# Mutations in a minibinder against GTP pyrophosphokinase

The target is GTP pyrophosphokinase from Eubacteriales.

Target sequence: MLDQAIQIAETALAGMKGPDEGSYFEHARRVMEQMDTEEEKTVAILHDVVEDGDLSLKDLQNAGFPRNVVEAVGQLTKRPDMTYFEYIDDISCNPLAAKVKIAEILDNQDEPRVKKMSFCTFNLEERMKRSLEILKQGIEANTR

Starting binder, 64 residues: SRDEKRREILERLYRKYRGALRIILNMLIDIVDEGRVSDETLRRMVREVIEIFGVEELREVLRQ

Predicted starting complex, target first:
Amino acid sequence: MLDQAIQIAETALAGMKGPDEGSYFEHARRVMEQMDTEEEKTVAILHDVVEDGDLSLKDLQNAGFPRNVVEAVGQLTKRPDMTYFEYIDDISCNPLAAKVKIAEILDNQDEPRVKKMSFCTFNLEERMKRSLEILKQGIEANTR
Amino acid sequence: SRDEKRREILERLYRKYRGALRIILNMLIDIVDEGRVSDETLRRMVREVIEIFGVEELREVLRQ
């Protein structure tokens, strides 16, 4: 399962780099490395592969990934009609997806260019903090 | 409308970029949708993102 997911993510994200430095596959790998279980690592490495439009949730289902993995990846894929906090609220209902999203936000907080921003910093930090609060509360409410 | 055109540009860039820039682009989309900041404030935010991340395509937002 996990080895197949890594291969799919490496292929789907191959050669993709943002102006912000690193390869998108290496971002996915950093998030995966913060996870504990094979399911969590699988969701983490796959969390961005659907958003570029080259793969669908059906493609992941047809590849044999469990329903809970496919569902979590789907929640992590923001639809254009959602506000950011609607997207966060939906994720917070699923501890598997929420744990991955927390790790993604934490990885993004360490991005050096984010730290250089002065005018946008207050709003960006506030959104990240509020997102983390919502996600942590969701995990607590849904893992008992 | 100007807000609709800005949103379309920001959505296209959101799909192109990943990582911290994607989070920033989501923030800009929500600001446009909510309409709670002035045009001047939005332009200053966009200019800062262009300067620090080098995303020249965001100048399309400024042209609206």

All structures and binding effects described here are predicted by computation rather than measured.

1. Taken alone, the I23F mutant is predicted to bind more tightly than the starting design. In binder helix 2, isoleucine rests against target N108 and M128, and phenylalanine keeps both while also reaching L124. The larger ring probably fills this partly hydrophobic site better. The mutant becomes the template, the best design so far, on which the next mutation is made.

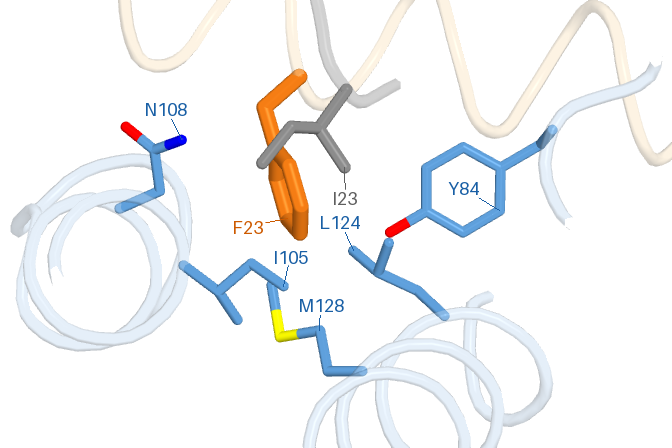
I23F with target Y84, I105, N108, L124 and M128, showing the old side chain in gray, the new one in orange and target residues in blue. In every panel, a dashed line is a polar contact in that particular model; a bond that most other predictions lack is treated as absent in the text.

2. Introducing G54Y is expected to lower binding sharply. Binder G54, in the loop after helix 3, only grazes target P19, and with tyrosine there the complex cannot be modelled reliably. The loop may need a backbone shape that glycine adopts easily. The template stands.

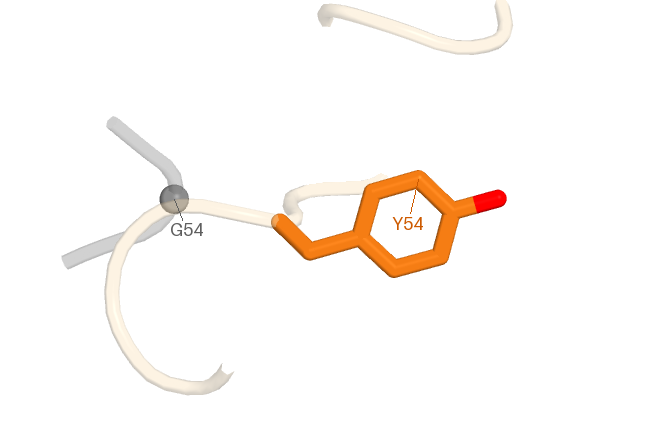
G54Y, with no target residue near enough to draw.

3. With E48P, the binder is computed to bind more weakly than the template. In helix 3, glutamate lies against target M117 and S118 and hydrogen-bonds to the side chain and backbone of S118. Proline keeps only the M117 contact. It also lacks a backbone NH, so it may distort the helix. It is discarded.

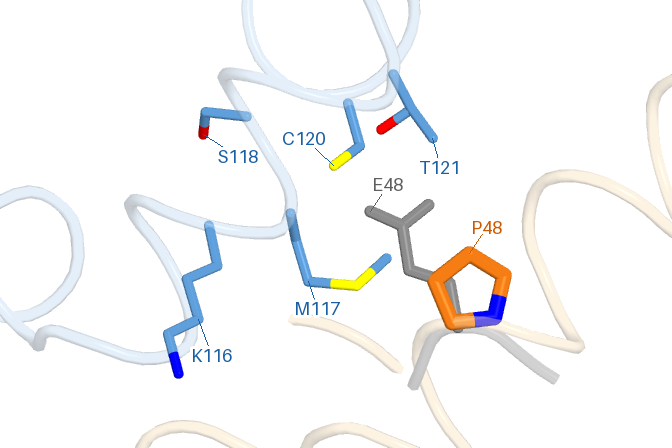
E48P with target K116, M117, S118, C120 and T121.

4. M45L seems inconsequential for predicted binding. Methionine, in helix 3, brushes target C120, while leucine settles against T121. One modest hydrophobic contact apparently serves as well as another, and the template keeps M45.

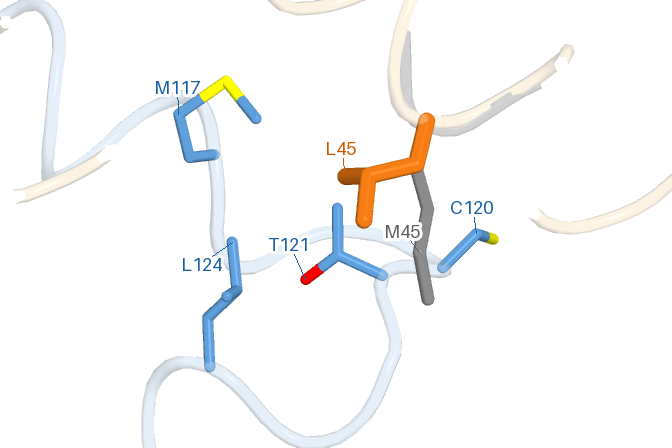
M45L with target M117, C120, T121 and L124.

5. Mutant M27F is predicted to preserve affinity. In helix 2, methionine meets target Y84, L124 and R127, and phenylalanine retains L124 and R127. The site seems to accept a flexible or an aromatic hydrophobic group, so M27 stays.

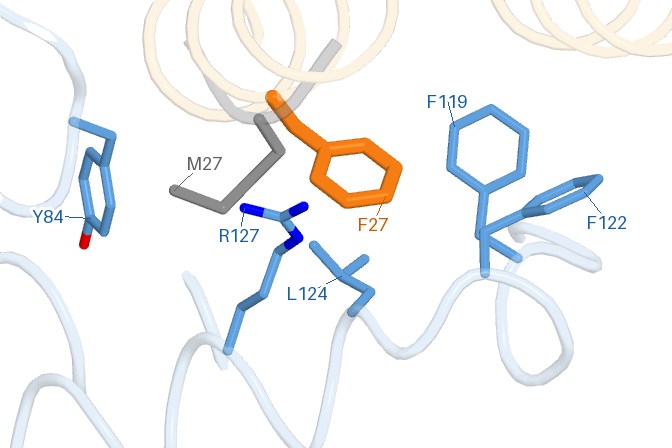
M27F with target Y84, F119, F122, L124 and R127.

6. The E48V mutant is expected to bind on par with the template. Valine gives up the hydrogen bonds to target S118 but touches M117 and C120. Those bonds thus look replaceable, which suggests that proline's cost comes from its backbone or its poorer packing. E48 is retained.

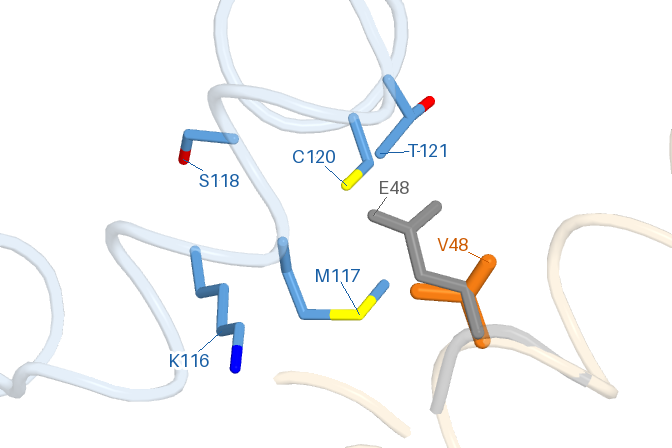
E48V with target K116, M117, S118, C120 and T121.

7. On its own, L21W may well bind less tightly than the template, according to the prediction. Leucine and tryptophan both lie against target P19 from the start of helix 2. Elsewhere, binder Y17 leaves target G18, and binder E48 leaves target S118. The bulky indole may shift the binder, although the local contact gives no explanation. L21 remains.

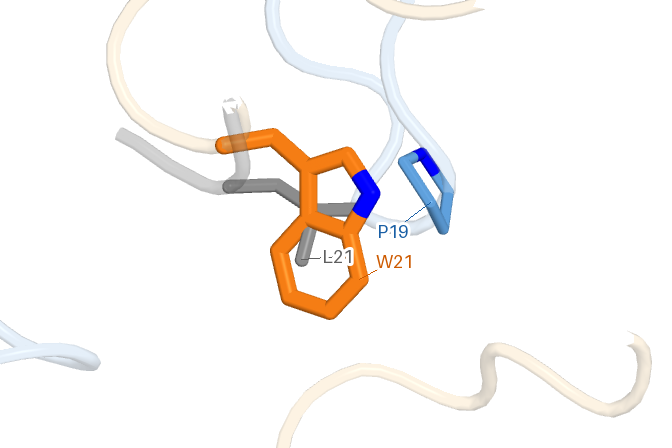
L21W with target P19.

8. Introducing R18I is predicted to weaken binding greatly. From the loop between helices 1 and 2, arginine lies along target M16, Y24 and D48, and hydrogen-bonds to the backbone of D48 and, through its own backbone, to Y24. The mutant has no dependable bound model. Short, branched isoleucine presumably cannot supply the reach and positive charge that suit this acidic region, and it is rejected.

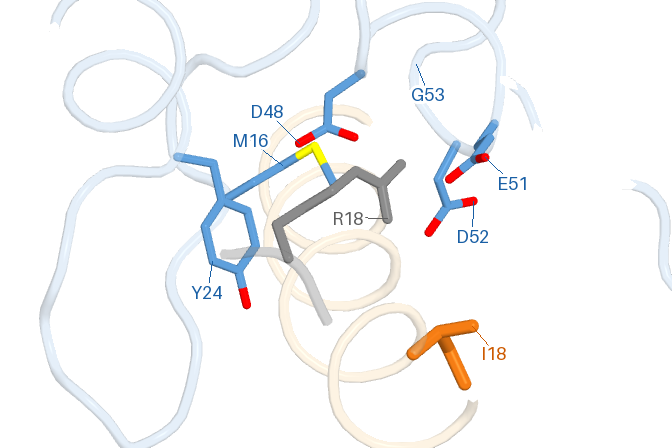
R18I, overlaid on the template's pose, with target M16, Y24, D48, E51, D52 and G53.

9. With G54L, computed binding is far weaker than the template's. In place of glycine's faint contact with target P19, there is again no trustworthy pose. The shared result for leucine and tyrosine points toward a backbone requirement in this loop, and G54 stays.

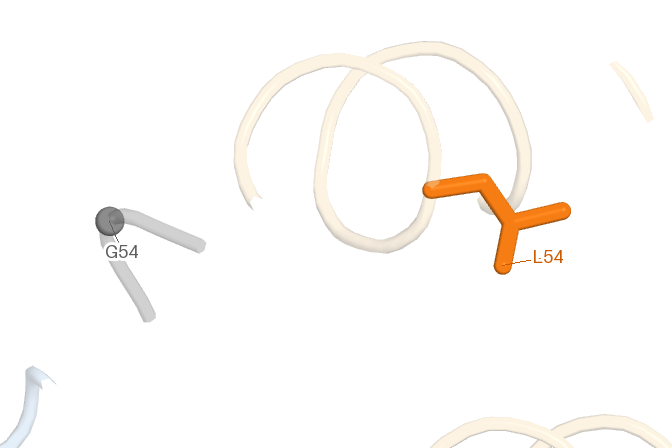
G54L, overlaid on the template's pose, with no target residue near enough to draw.

10. F23V appears unfavorable to predicted binding. Phenylalanine spans target N108, L124 and M128, whereas valine reaches only L124. The smaller side chain probably leaves the site underfilled, so the template keeps F23.

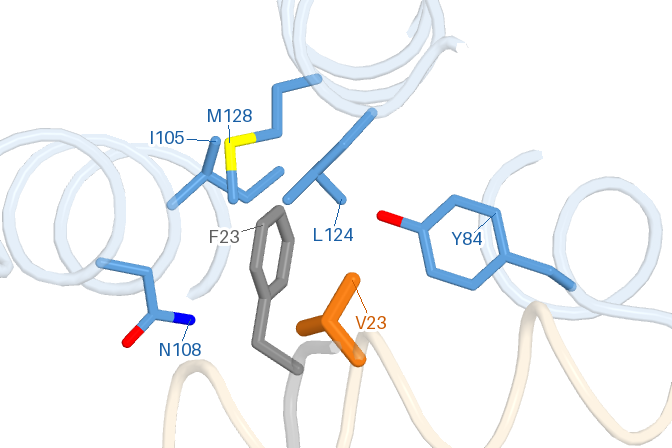
F23V with target Y84, I105, N108, L124 and M128.

11. Mutant L21F is modelled as affinity-preserving and is not adopted. Phenylalanine covers target P19 as leucine does. Binder Y17 again loses target G18, so that loss alone does not explain the tryptophan result. The position may tolerate an aromatic ring only up to a certain size.

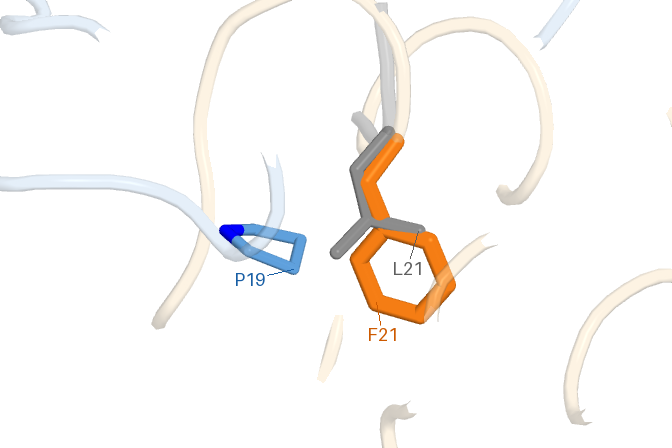
L21F with target P19.

12. The N26L mutant is expected to bind more strongly than the template. In helix 2, asparagine contacts target K78 and Y84, and leucine adds Y87. Leucine suits tyrosine rings and the aliphatic stem of lysine, and it also favors a helix more than asparagine does, though the contacts cannot tell us which effect matters. The template becomes I23F+N26L.

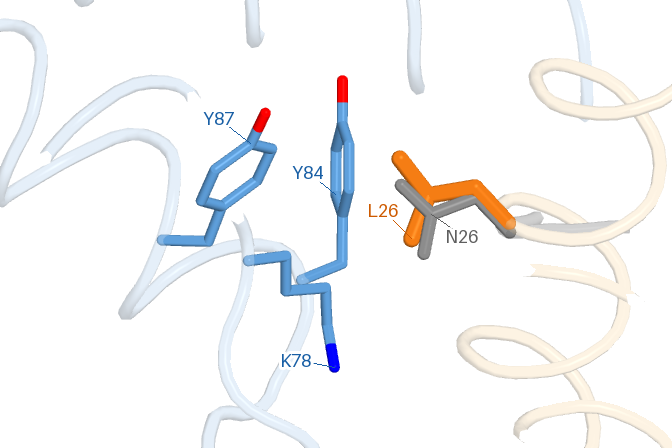
N26L with target K78, Y84 and Y87.

13. Taken alone, F53V is predicted to bind much less tightly than the template. At the end of helix 3, phenylalanine lies against target R113, while valine loses it and scarcely reaches P19. Far away, binder R7 loses its hydrogen bonds to the backbones of target P80 and M82. A ring against the arginine may help seat the whole binder, and F53 is kept.

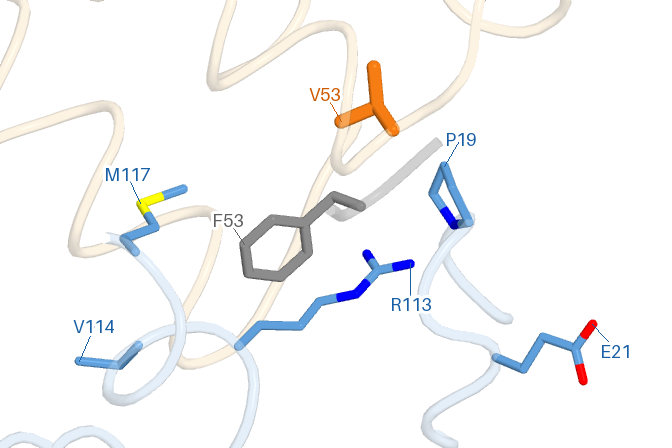
F53V with target P19, E21, R113, V114 and M117.

14. Introducing G19H is expected to lower binding severely. Binder G19, in the loop before helix 2, lightly touches target Y24, H27, D48 and N108. Histidine yields no credible complex, probably because these neighbors leave no room for its ring. The template is unchanged.

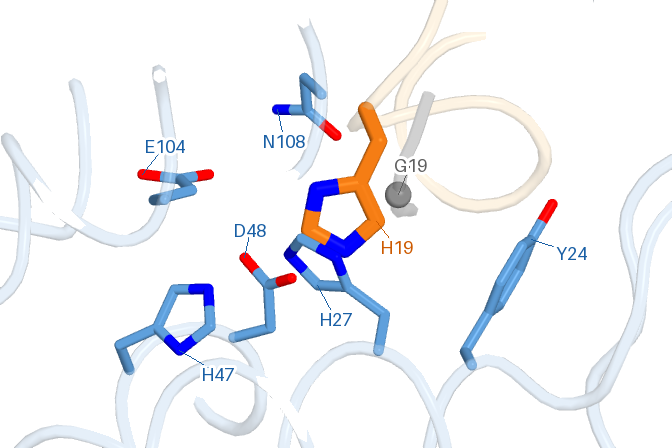
G19H, overlaid on the template's pose, with target Y24, H27, H47, D48, E104 and N108.

15. With L26S, the binder is computed to bind about as strongly as the template. Serine gives up leucine's packing against target K78, Y84 and Y87 and only skims Y84 and R127. New backbone hydrogen bonds, from binder R18 to target Y24 and binder A20 to target N108, may compensate. Leucine's packing is therefore not indispensable, and its advantage over asparagine remains only partly explained. L26 stays.

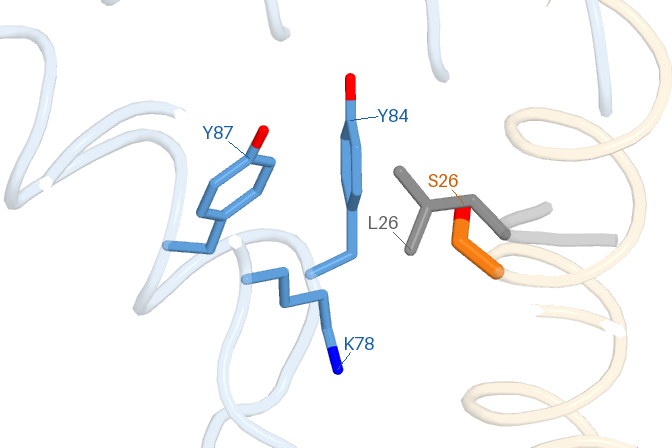
L26S with target K78, Y84 and Y87.

16. D30M, placed in the template, seems favorable to predicted binding. In helix 2, aspartate contacts target Y84 and forms a salt bridge with R127. Methionine sacrifices the bridge but touches both residues and adds F85. Covering this aromatic patch is probably worth more than the charge pair, especially as binder E34 also pairs with target R127. The template becomes I23F+N26L+D30M.

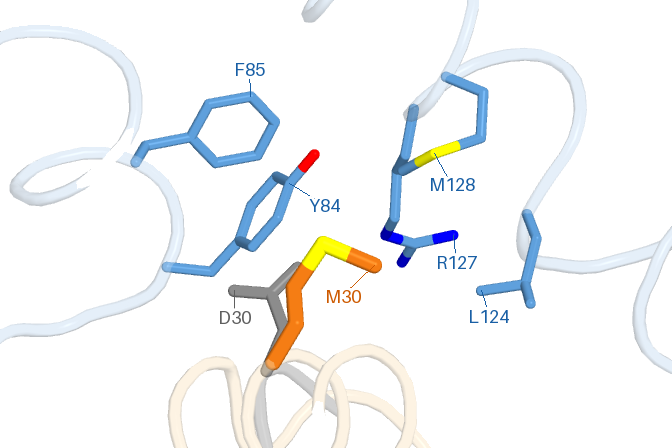
D30M with target Y84, F85, L124, R127 and M128.

17. Mutant F23Q is predicted to lower affinity. Phenylalanine here contacts target N108, V114 and M128. Glutamine hydrogen-bonds to N108 but loses the hydrophobic partners. The new bond apparently cannot repay the lost packing, so F23 remains.

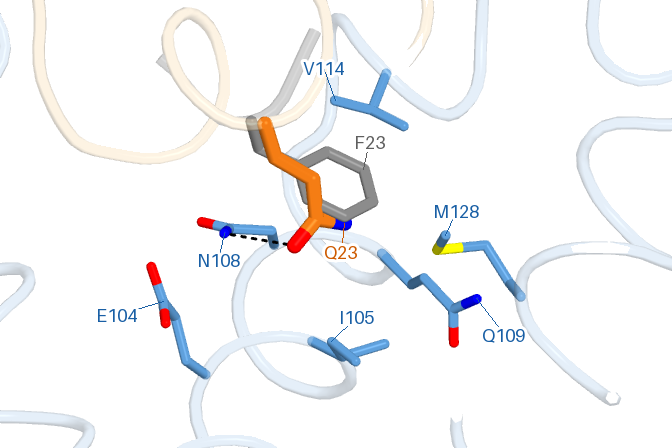
F23Q with target E104, I105, N108, Q109, V114 and M128.

18. The I24L mutant will presumably match the template in predicted binding. In helix 2, both isomers sit against target V114 and M117, and leucine also reaches F119. Binder R18, meanwhile, loses its salt bridge to target E51. Either aliphatic shape seems to suit the patch, and I24 is retained.

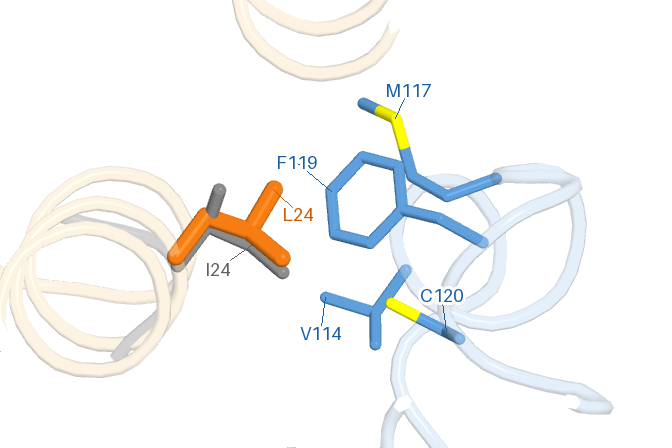
I24L with target V114, M117, F119 and C120.

19. By itself, M45N is expected to bind about as tightly as the template. Methionine now contacts target F119 and N123, while asparagine keeps F119 and hydrogen-bonds to the backbone of C120. Together with M45L, this suggests a position that tolerates polar and nonpolar side chains. The mutation is not carried forward.

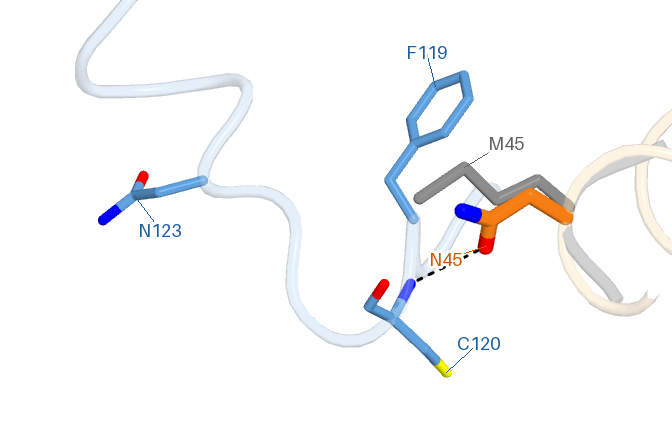
M45N with target F119, C120 and N123.

The best design overall is I23F+N26L+D30M. It is predicted to bind far better than the starting design, and its interface is modelled with confidence.

Final binder: SRDEKRREILERLYRKYRGALRFILLMLIMIVDEGRVSDETLRRMVREVIEIFGVEELREVLRQ

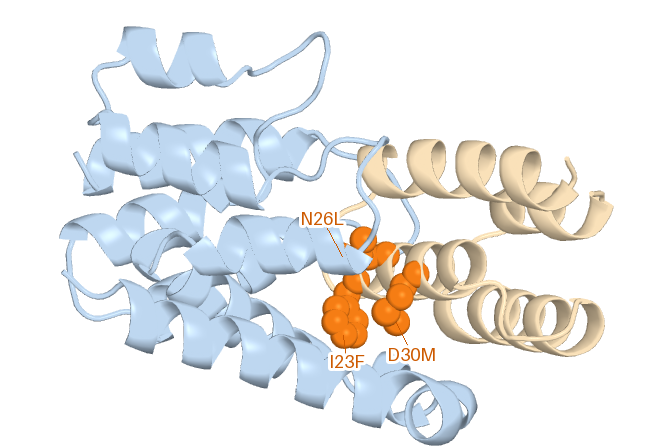
The final complex, with the target in pale blue, the binder in pale orange and the side chains that differ from the start as orange spheres.

For this target, the predictions favor a hydrophobic face on binder helix 2. Position 23 does best with a large nonpolar ring against target N108, V114 and M128, and position 30 prefers methionine to aspartate beside target Y84, F85 and R127. At position 26, leucine improves on asparagine, although serine does about as well. Binder positions 24 and 27 accept the hydrophobic alternatives tried, and 45 and 48 tolerate both polar and nonpolar side chains.

The predictions also favor keeping binder R18 at the acidic region around target D48 and E51, binder F53 against target R113, and glycine at binder positions 19 and 54. Replacing these brings the largest computed losses. They further argue against valine or glutamine at binder position 23, tryptophan at 21 and proline at 48.